User: A tryptophan sits among the aromatic side chains of a site on a Deinococcus DinB family protein. That protein is my target, and I have a three-helix minibinder of 73 residues to mutate.

Target: MTLLSDLQDILRETFEGGQPGKPTMFLDSTKADGSGNNGIFGTLSGLSASQASDPTALRLSVASHAAHMAYYLEVGLLFMRGETPSGPFAWMESFSPSVVDDAAWTALQTRLHAAYDEMMERLDAEEPSAVEEGVNPAIHSAYHLGAIRQTVKLLS

Starting binder: SSELDEILERAFDKQEELYERALEEIEEAADDDDDDDADDAYEMIRDELRAFREAREASSSLYGVVAYLIAIV

Modelled complex:
């Protein structure tokens, strides 16, 4: 197994969850009928805008986590493209929006999905910098998926 | 391979440096004790850095670090 294939598999499961009826590496399996997907996209799509806006006892709403993840992926893409941003980065602003209406919630999920899609396209193209630069997005997204899942448990 | 290990170690070091830089940038931008948004961002990134350091102590593989982070948050 190569680092590239490991990275692709990890990012794919983290964001897209398990394939229906197939074993997984670290998430609960997705059932054969497609239900129970515990990846980032499956988790986010299961939430209303109101649920995504609830900070719970854990301080940050799911929307805030998703915005921060999207920003972090977008910064990672700059590095993958060979740009060398020196900062300052918008770290504080990256946690916004923390409260979303339906349109904003849809737009946020679309933004995150677009960043993920470009990242996977660059990995699939086997660009020389993409392997090393893809490691940090995988780590960061895993952390925020964990945080999102804990927040969701407190909603129900 | 040792070549794969070196790539991962370099990337892991870069990740810690990025978190440390983010904390410094937030601190410099938030010169006021009453900036709640800056405090929340700082604490979140600080907690993220701590979790990442713990994951690195627990595993040297990418899979192991990812699995650890998903489980402990």
């Amino acid at each position: 197994m190569t680092l590239l294939s490991d990275l692709q598999d990890i990012l794919r499961e983290t964001f897209e969850g398990g394939q229906p009826g197939k074993p997984t590496m670290f998430l609960d399996s997705t059932k054969a009928d497609g239900s129970g997907n515990n990846g980032i996209f499956g988790t986010l799509s299961g939430l209303s805008a109101s649920q995504a806006s609830d900070p719970t006892a854990l301080r940050l709403s799911v929307a805030s986590h998703a915005a921060h993840m999207a920003y972090y992926l977008e910064v990672g893409l700059l590095f993958m493209r060979g740009e060398t941003p020196s900062g300052p980065f918008a770290w504080m602003e990256s946690f916004s929006p923390s409260v979303v209406d339906d349109a904003a919630w849809t737009a946020l999920q679309t933004r995150l999905h677009a960043a993920y899609d470009e990242m996977m396209e660059r990995l699939d193209a086997e660009e020389p910098s993409a392997v090393e630069e893809g490691v940090n997005p995988a780590i960061h997204s895993a952390y925020h998926l964990g945080a999102i899942r804990q927040t969701v448990k407190l909603l129900s | 391979s040792s070549e794969l290990d070196e790539i991962l170690e370099r990337a892991f070091d870069k990740q810690e440096e990025l978190y440390e830089r983010a904390l410094e940038e937030i601190e410099e931008a938030a010169d006021d004790d009453d900036d709640d948004d800056a405090d929340d961002a700082y604490e979140m990134i600080r907690d993220e850095l701590r979790a990442f350091r713990e994951a690195r102590e627990a595993s040297s593989s990418l899979y192991g670090v990812v699995a650890y982070l998903i489980a402990i948050v």

Expert: That tryptophan is the target's Trp91, which faces binder helix 1. Helix 2 runs past the target's Phe95 and His144, and helix 3 reaches its Ile10 and Phe26. Every structure and outcome here is a computational prediction, with no assay behind it. Each variant is compared with the working design, the best so far, beginning with your sequence.

User: Binder Leu18 touches target Tyr72 and Trp91, Val66 touches Ile10, Phe26 and Ala142, and Ile70 touches Phe26, Leu27 and Ala142. True or false: L18M, V66K and I70F together outperform the working design.

Expert: False, they are predicted to underperform badly. Lys66 forms a salt bridge with target Asp6, but both helix 3 positions lose Ala142, and Met18 keeps only Trp91. The bridge probably cannot repay the lost hydrophobic packing.

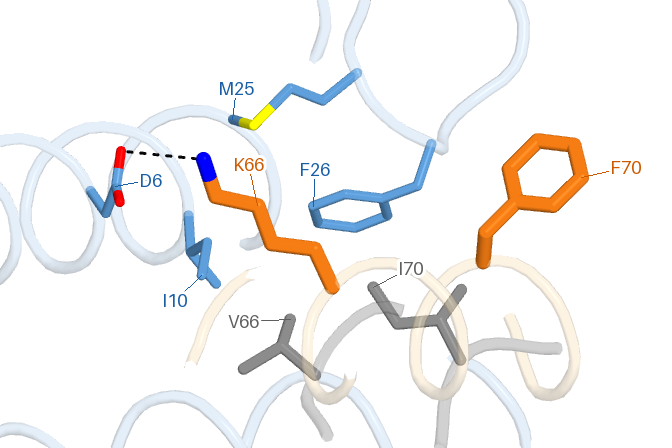
V66K and I70F near target Asp6, Ile10, Met25 and Phe26, with old side chains gray, new ones orange and target residues blue. Here and below, any dashes link polar atoms that lie close in one sampled model; the text counts only contacts that most of the models share.

User: Are Q15F, E25Q and D37E likely to hurt? Gln15 hydrogen-bonds to target Tyr72 and Asn136, Glu25 engages Pro88, Phe89 and Trp91, and Asp37 has no lasting contact.

Expert: No, they are predicted to help, and all three enter the working design. Phe15 lies against target Tyr72, Asn136, Ile139 and His140, while binder Tyr19 gains a hydrogen bond to His68. Gln25 keeps only the bond to Phe89's backbone, and Glu37 grazes Met92. Burying a hydrophobic side chain at 15 may explain the gain, though no mutation is isolated.

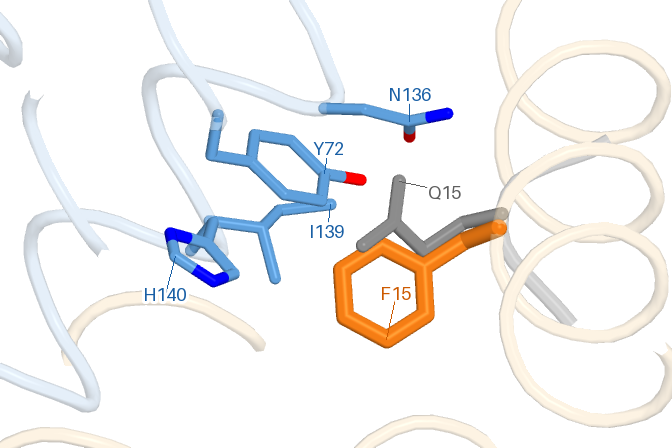
Q15F among target Tyr72, Asn136, Ile139 and His140.

User: Classify R10M, D47E and E48F: enhancing, neutral or detrimental? Arg10 pairs with target Glu132, Asp47 brushes Tyr143, and Glu48 rests on Tyr143 and hydrogen-bonds to His144.

Expert: Strongly detrimental, by prediction. Met10 has no stable partner, Glu47 still brushes target Tyr143, and Phe48 keeps Tyr143 but loses His144. Giving up a salt bridge and a hydrogen bond is the likely cost.

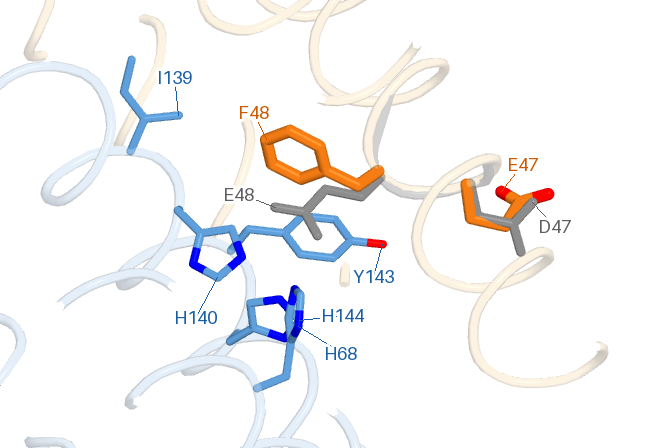
E48F and D47E beside target His140, Tyr143 and His144.

User: Leu8 touches target Leu3 and Val135, Leu18 touches Phe89 and Trp91, Glu43 pairs with Arg59, and Phe52 meets Ile139. With L8D, L18A, E43D and F52Y, would binding get stronger?

Expert: No, it is expected to weaken sharply. Tyr52 stays on target Ile139, but the other three lose their partners. Aspartate presumably suits the nonpolar patch at 8 poorly, and alanine seems too short at 18.

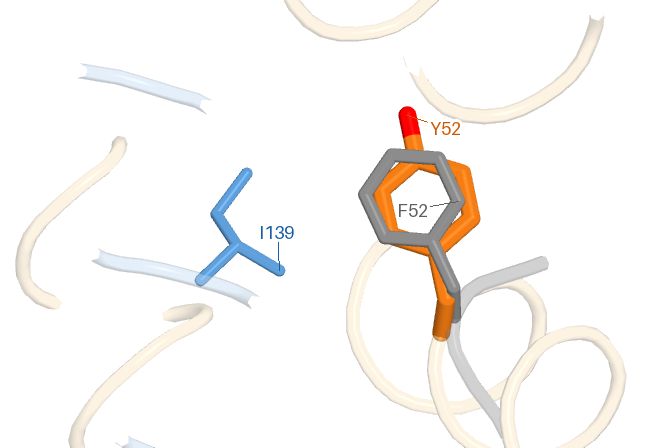
F52Y next to target Ile139.

User: Would Y63I, V66Q and V73F make a stronger or weaker candidate? Tyr63 hydrogen-bonds to the backbone of target Met25, Val66 touches Ile10, Phe26 and Ile139, and Val73 meets Tyr143, Gly146, Ala147 and Gln150.

Expert: Neither; it is predicted to be about equivalent, so the working design stays. Ile63 contacts target Ile10 and Met25, and Phe73 covers the same residues as valine. Gln66 hydrogen-bonds to Thr14 and the Ala138 backbone, which may be why a polar group is tolerated there.

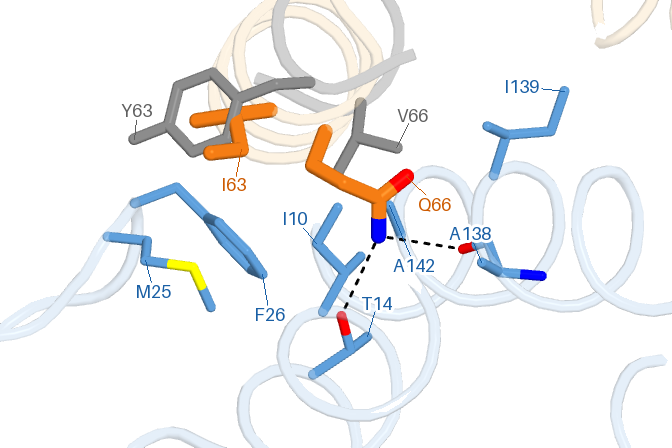
V66Q and Y63I near target Ile10, Thr14, Met25, Phe26 and Ala138.

User: What's the verdict on A22R, E43D, L62Q and V73L? Ala22 sits on target Trp91, Glu43 pairs with Arg59, Leu62 touches Leu7, Ile10 and Ile139, and Val73 spans Tyr143 to Gln150.

Expert: Very unfavorable, with much weaker predicted binding. No reliable arrangement of the complex emerges, so contacts cannot explain it. Crowding at target Trp91 and a polar residue in Leu62's hydrophobic pocket are only guesses.

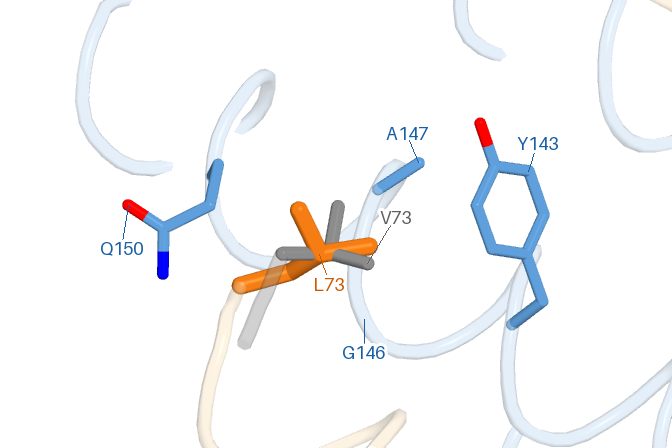
V73L with target Tyr143, Gly146, Ala147 and Gln150.

User: Phe15 touches target Tyr72, Asn136, Ile139 and His140, Ala41 touches Met92 and Phe95, Asp47 grazes Tyr143, and Tyr63 holds Met25. True or false: F15L, A41E, D47N and Y63E beat the working design.

Expert: False, the two roughly tie in the prediction, and nothing is kept. Leu15 retains target Asn136 and Ile139, Glu41 adds Leu60, Asn47 still grazes Tyr143, and Glu63 rests on Met25. Leucine may supply enough hydrophobic surface at 15, or gains elsewhere may hide a loss.

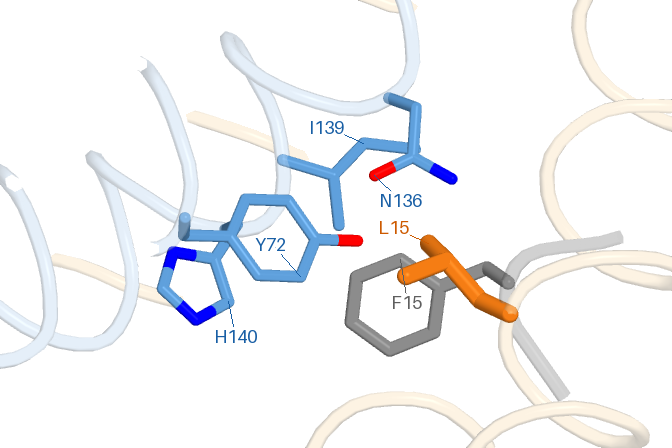
F15L among target Tyr72, Asn136, Ile139 and His140.

User: Are F12K, F15L and I70L likely to hurt? Phe12 covers target Val135 and Ile139, Phe15 sits between Tyr72 and Ile139, and Ile70 touches Phe26 and Ala142.

Expert: Yes, severely, according to the prediction. The binder shifts, Lys12 and Leu70 have no settled contacts, and Leu15 only skims target Tyr143. Since F15L appeared in a tie, I suspect the charge introduced at the hydrophobic position 12, though I70L may contribute.

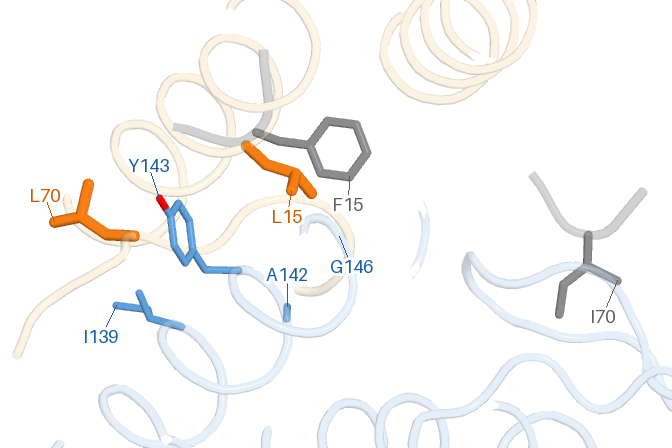
I70L and F15L near target Ile139, Ala142 and Tyr143, with the old binder laid onto the new pose.

User: Classify I7K, I26L, I45N and V73L. Ile7 touches target Leu3 and Glu132, Ile26 touches Met92, Ile45 touches Phe95, and Val73 lies along Tyr143, Gly146, Ala147 and Gln150.

Expert: The predicted effect is strongly detrimental. Leu26 adds target Trp91, but Lys7 and Asn45 hardly reach their partners, and Leu73 keeps only Gln150. Packing that loosens at several places probably outweighs that gain.

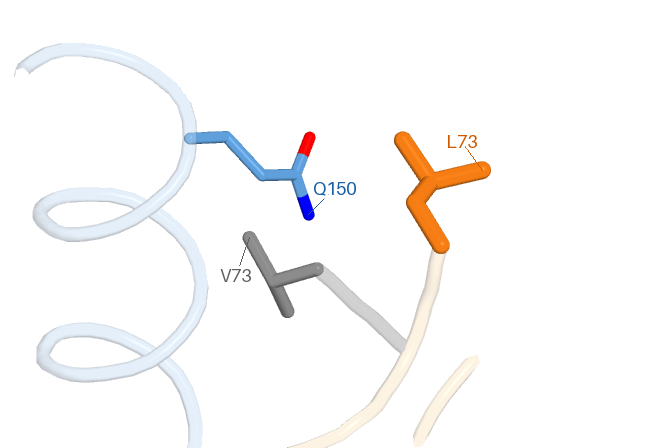
V73L beside target Gln150, with the old binder laid onto the new pose.

User: With E43M, E48K and L69F, would binding get stronger? Glu43 pairs with target Arg59, Glu48 engages Tyr143 and His144, and Leu69 touches Ile139 and Tyr143.

Expert: No, modelled binding weakens greatly. Lys48 hydrogen-bonds to target His68, His140 and His144, and Phe69 adds Ala142, so the new contacts alone don't explain it. Met43 does lose Arg59, and a buried positive charge among histidines may be costly.

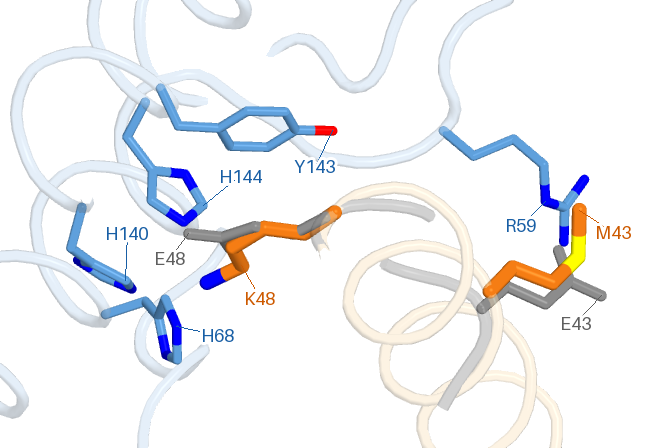
E48K and E43M with target Arg59, His68, His140 and His144.

User: Do E43R, L62K and L69A give a stronger or weaker candidate? Glu43 pairs with target Arg59, Leu62 touches Leu7, Ile10 and Ile139, and Leu69 touches Ile139 and Tyr143.

Expert: Far weaker, the prediction suggests. Arg43 brings a like charge close to target Arg59, Lys62 loses the hydrophobic pocket, and Ala69 scarcely reaches Ile139. Repulsion and lost packing probably add up.

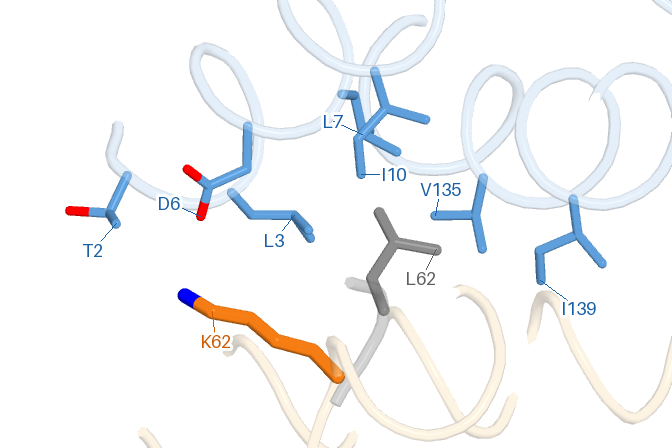
L62K near target Leu7, Ile10 and Ile139.

User: What's the verdict on I26L, D35E, E48L and V66S? Ile26 touches target Met92, Asp35 has no regular partner, Glu48 bonds to His144, and Val66 touches Ile10, Phe26 and Ile139.

Expert: Very unfavorable for predicted binding. The binder finds no dependable placement, so there are no contacts to read. Leucine cannot make Glu48's hydrogen bond and serine may underfill position 66, but neither is a demonstrated cause.

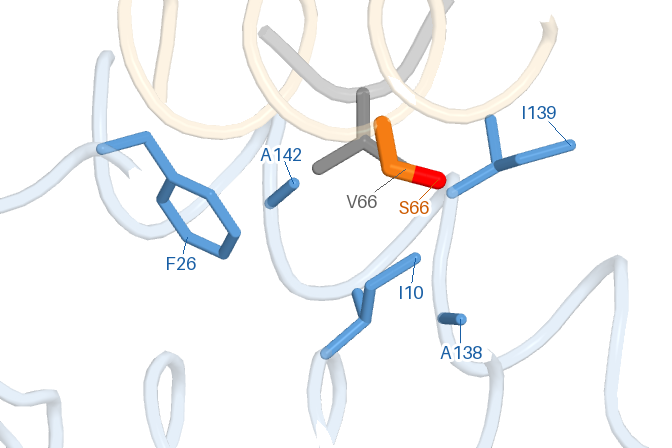
V66S near target Ile10, Phe26 and Ile139, with the variant laid onto the earlier design's pose.

User: Ile7 touches target Leu3 and Glu132, Ala11 meets Val135 and Asn136, Ile26 touches Met92, and Glu43 pairs with Arg59. True or false: I7R, A11F, I26T and E43D outperform the working design.

Expert: False, they are predicted to fall far short. Arg7 pairs with target Glu132, Thr26 keeps Met92, and Asp43 keeps Arg59. Phe11 reaches Leu3, Glu132 and Val135, but binder Leu8 and Phe12 lose Val135, suggesting that the ring wedges helix 1 away.

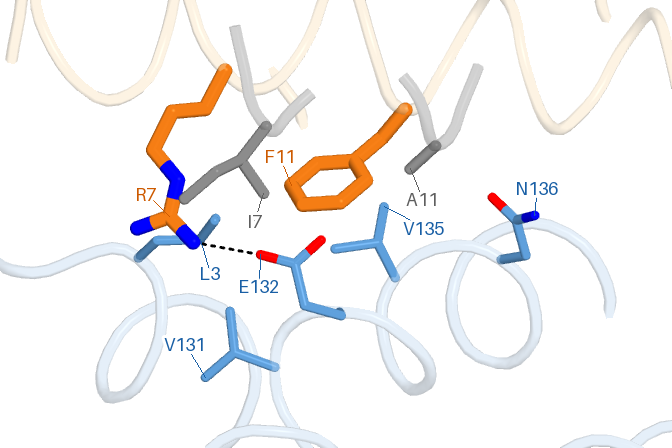
A11F and I7R near target Leu3, Glu132 and Val135.

User: Are A11S, Q25E and I45V likely to hurt? Ala11 touches target Val135 and bonds through its backbone to Asn136, Gln25 bonds to Phe89's backbone, and Ile45 touches Phe95.

Expert: Yes, they are expected to hurt, though less drastically. Ser11 and Val45 keep the same partners, and Glu25 switches to target Trp91. Binder Leu8 and Phe12 again lose Val135, as they also do in the second tie, so the contacts leave the cause unclear.

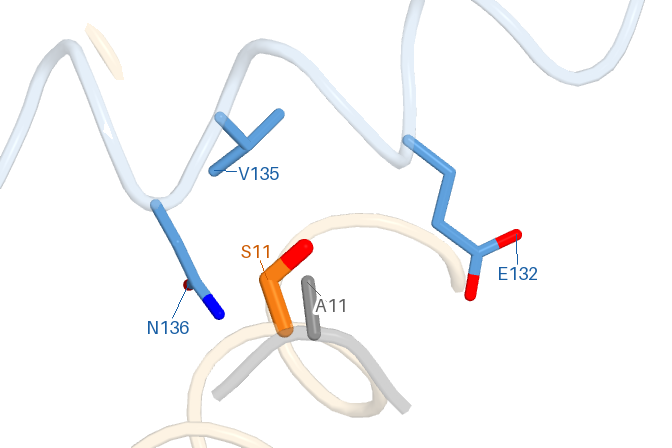
A11S beside target Glu132, Val135 and Asn136.

User: Classify R10F, A22K and E48L. Arg10 pairs with target Glu132, Ala22 sits on Trp91, and Glu48 engages Tyr143 and His144.

Expert: Heavily detrimental to predicted affinity. Lys22 stays on target Trp91, but Phe10 only brushes Glu132 and Leu48 keeps just Tyr143. As with R10M and E48F, nonpolar side chains seem poor substitutes for these polar links.

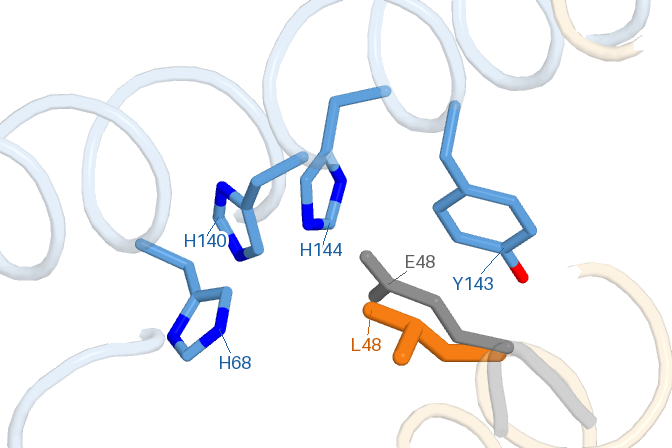
E48L near target His68, His140, Tyr143 and His144.

User: With I7Y, Q25W and V66W, would binding get stronger? Ile7 touches target Leu3 and Glu132, Gln25 bonds to Phe89, and Val66 touches Ile10, Phe26 and Ile139.

Expert: No, it is predicted to get much weaker. The binder docks differently, with Tyr7 by target Phe26 and Leu27, Trp25 on Leu3 and Pro128, and Trp66 on Tyr143. The original fit probably cannot accommodate all these rings.

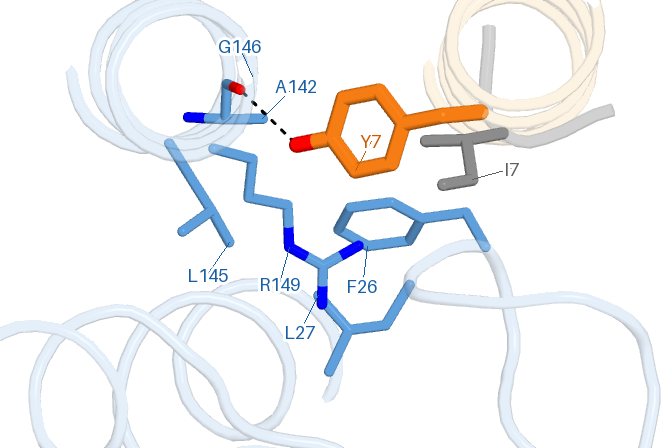
I7Y near target Phe26, Leu27, Ala142 and Gly146, with the old binder laid onto the new pose.

User: Do L18M, Y63R, I70V and I72A give a stronger or weaker candidate? Leu18 touches target Phe89 and Trp91, Tyr63 holds Met25, Ile70 touches Phe26 and Ala142, and Ile72 has no consistent contact.

Expert: Stronger, by prediction, and all four join the working design. Arg63 forms salt bridges with target Asp6 and Asp9 while lying against Ile10 and Met25. Met18 and Val70 keep their partners, and Ala72 meets Tyr143. Matching that acidic patch is a plausible reason, though the credit cannot be separated. L18M's presence in the first variant shows how a shared result can mislead.

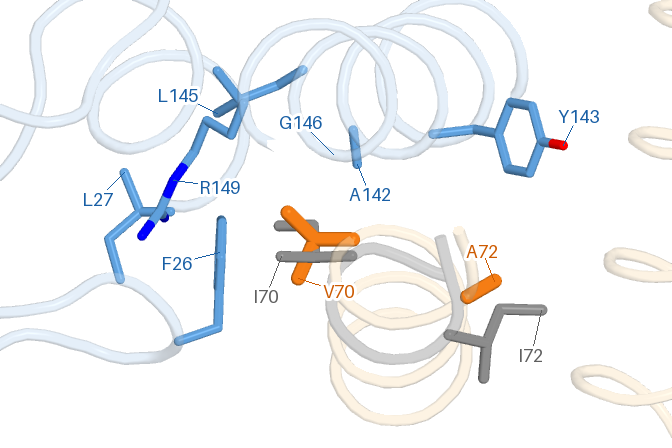
I70V and I72A near target Phe26, Ala142 and Tyr143.

User: What's the verdict on F12H, M18V, L62Y and L69Q? Phe12 covers target Val135 and Ile139, Met18 touches Phe89 and Trp91, Leu62 touches Ile10 and Ile139, and Leu69 touches Ile139 and Tyr143.

Expert: Very unfavorable, with far weaker computed binding. Tyr62 spreads to target Leu3, Leu7 and Val135, bonding to Val135's backbone. However, His12 makes only glancing contact, Val18 loses Phe89, and Gln69 puts an amide against Ile139 and Tyr143. Poorer hydrophobic cover of Ile139 may be responsible.

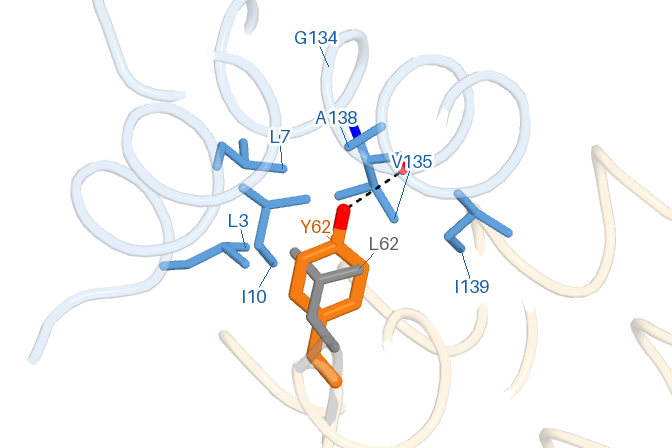
L62Y among target Leu3, Leu7, Ile10, Val135 and Ile139.

User: Ala22 sits on target Trp91, Leu62 touches Ile10 and Ile139, Arg63 pairs with Asp6 and Asp9, and Val70 touches Phe26 and Ala142. True or false: A22L, L62Y, R63E and V70L outperform the working design.

Expert: False, they are predicted to do far worse. Leu22 keeps target Trp91, and Leu70 trades Ala142 for Leu27 and Leu145. Glu63 loses the salt bridges and sits near Asp6, a likely penalty, although glutamate here appeared in an earlier tie. Tyr62 again bonds to Val135's backbone while binder Phe15 again loses Ile139, hinting at crowding.

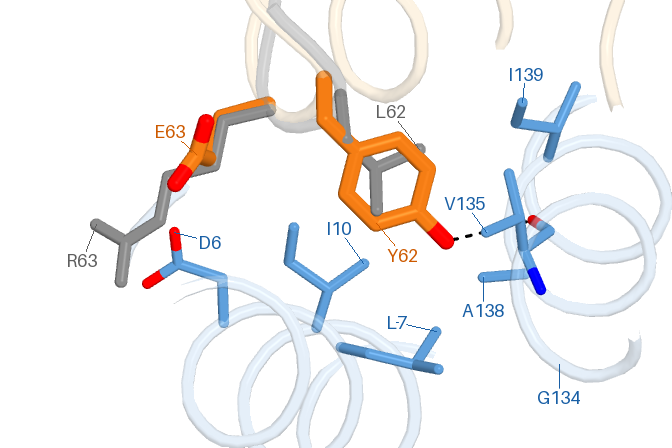
L62Y and R63E near target Asp6, Leu7, Ile10, Val135 and Ile139.

User: Which design is best overall?

Expert: The one carrying Q15F, L18M, E25Q, D37E, Y63R, I70V and I72A. It is predicted to bind better than the start, with a confidently modelled interface.

Final binder: SSELDEILERAFDKFEEMYERALEQIEEAADDDDDDEADDAYEMIRDELRAFREAREASSSLRGVVAYLVAAV

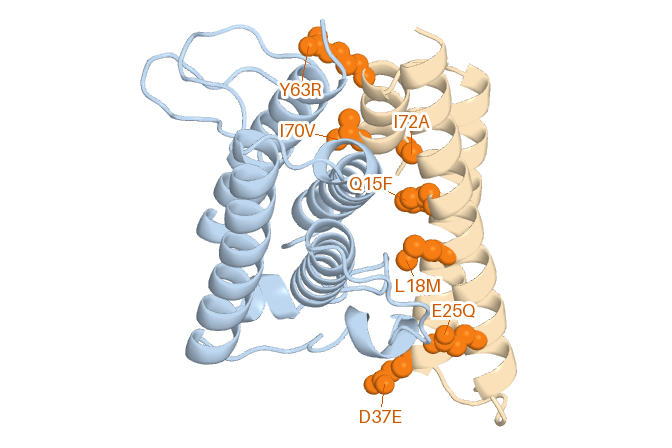
The whole final complex, with the target pale blue, the binder pale orange and side chains that differ from the start as orange spheres.

User: What does this target want from a binder?

Expert: The predictions favor hydrophobic cover around target Val135, Ile139 and Tyr143, supplied by binder Leu8, Phe12, Phe15, Phe52, Leu62 and Leu69. Target Trp91 suits leucine or methionine at 18 and alanine at 22, while Phe95 suits Met44 and Ile45. Compact side chains fit at 11 and 70, and valine or perhaps glutamine at 66.

Around that core, they favor matched polar partners: binder Arg10 with target Glu132, Glu43 with Arg59, Glu48 with His144, and Arg63 with Asp6 and Asp9. Every variant that replaces Glu48 or Leu62 fares far worse, though always alongside other mutations.

They disfavor charges at binder positions 8, 12 and 62, like charges facing the target's Arg59, and large rings at 7, 11, 62 or 66. Extra contacts appear to be worth little when they disturb the packing already in place.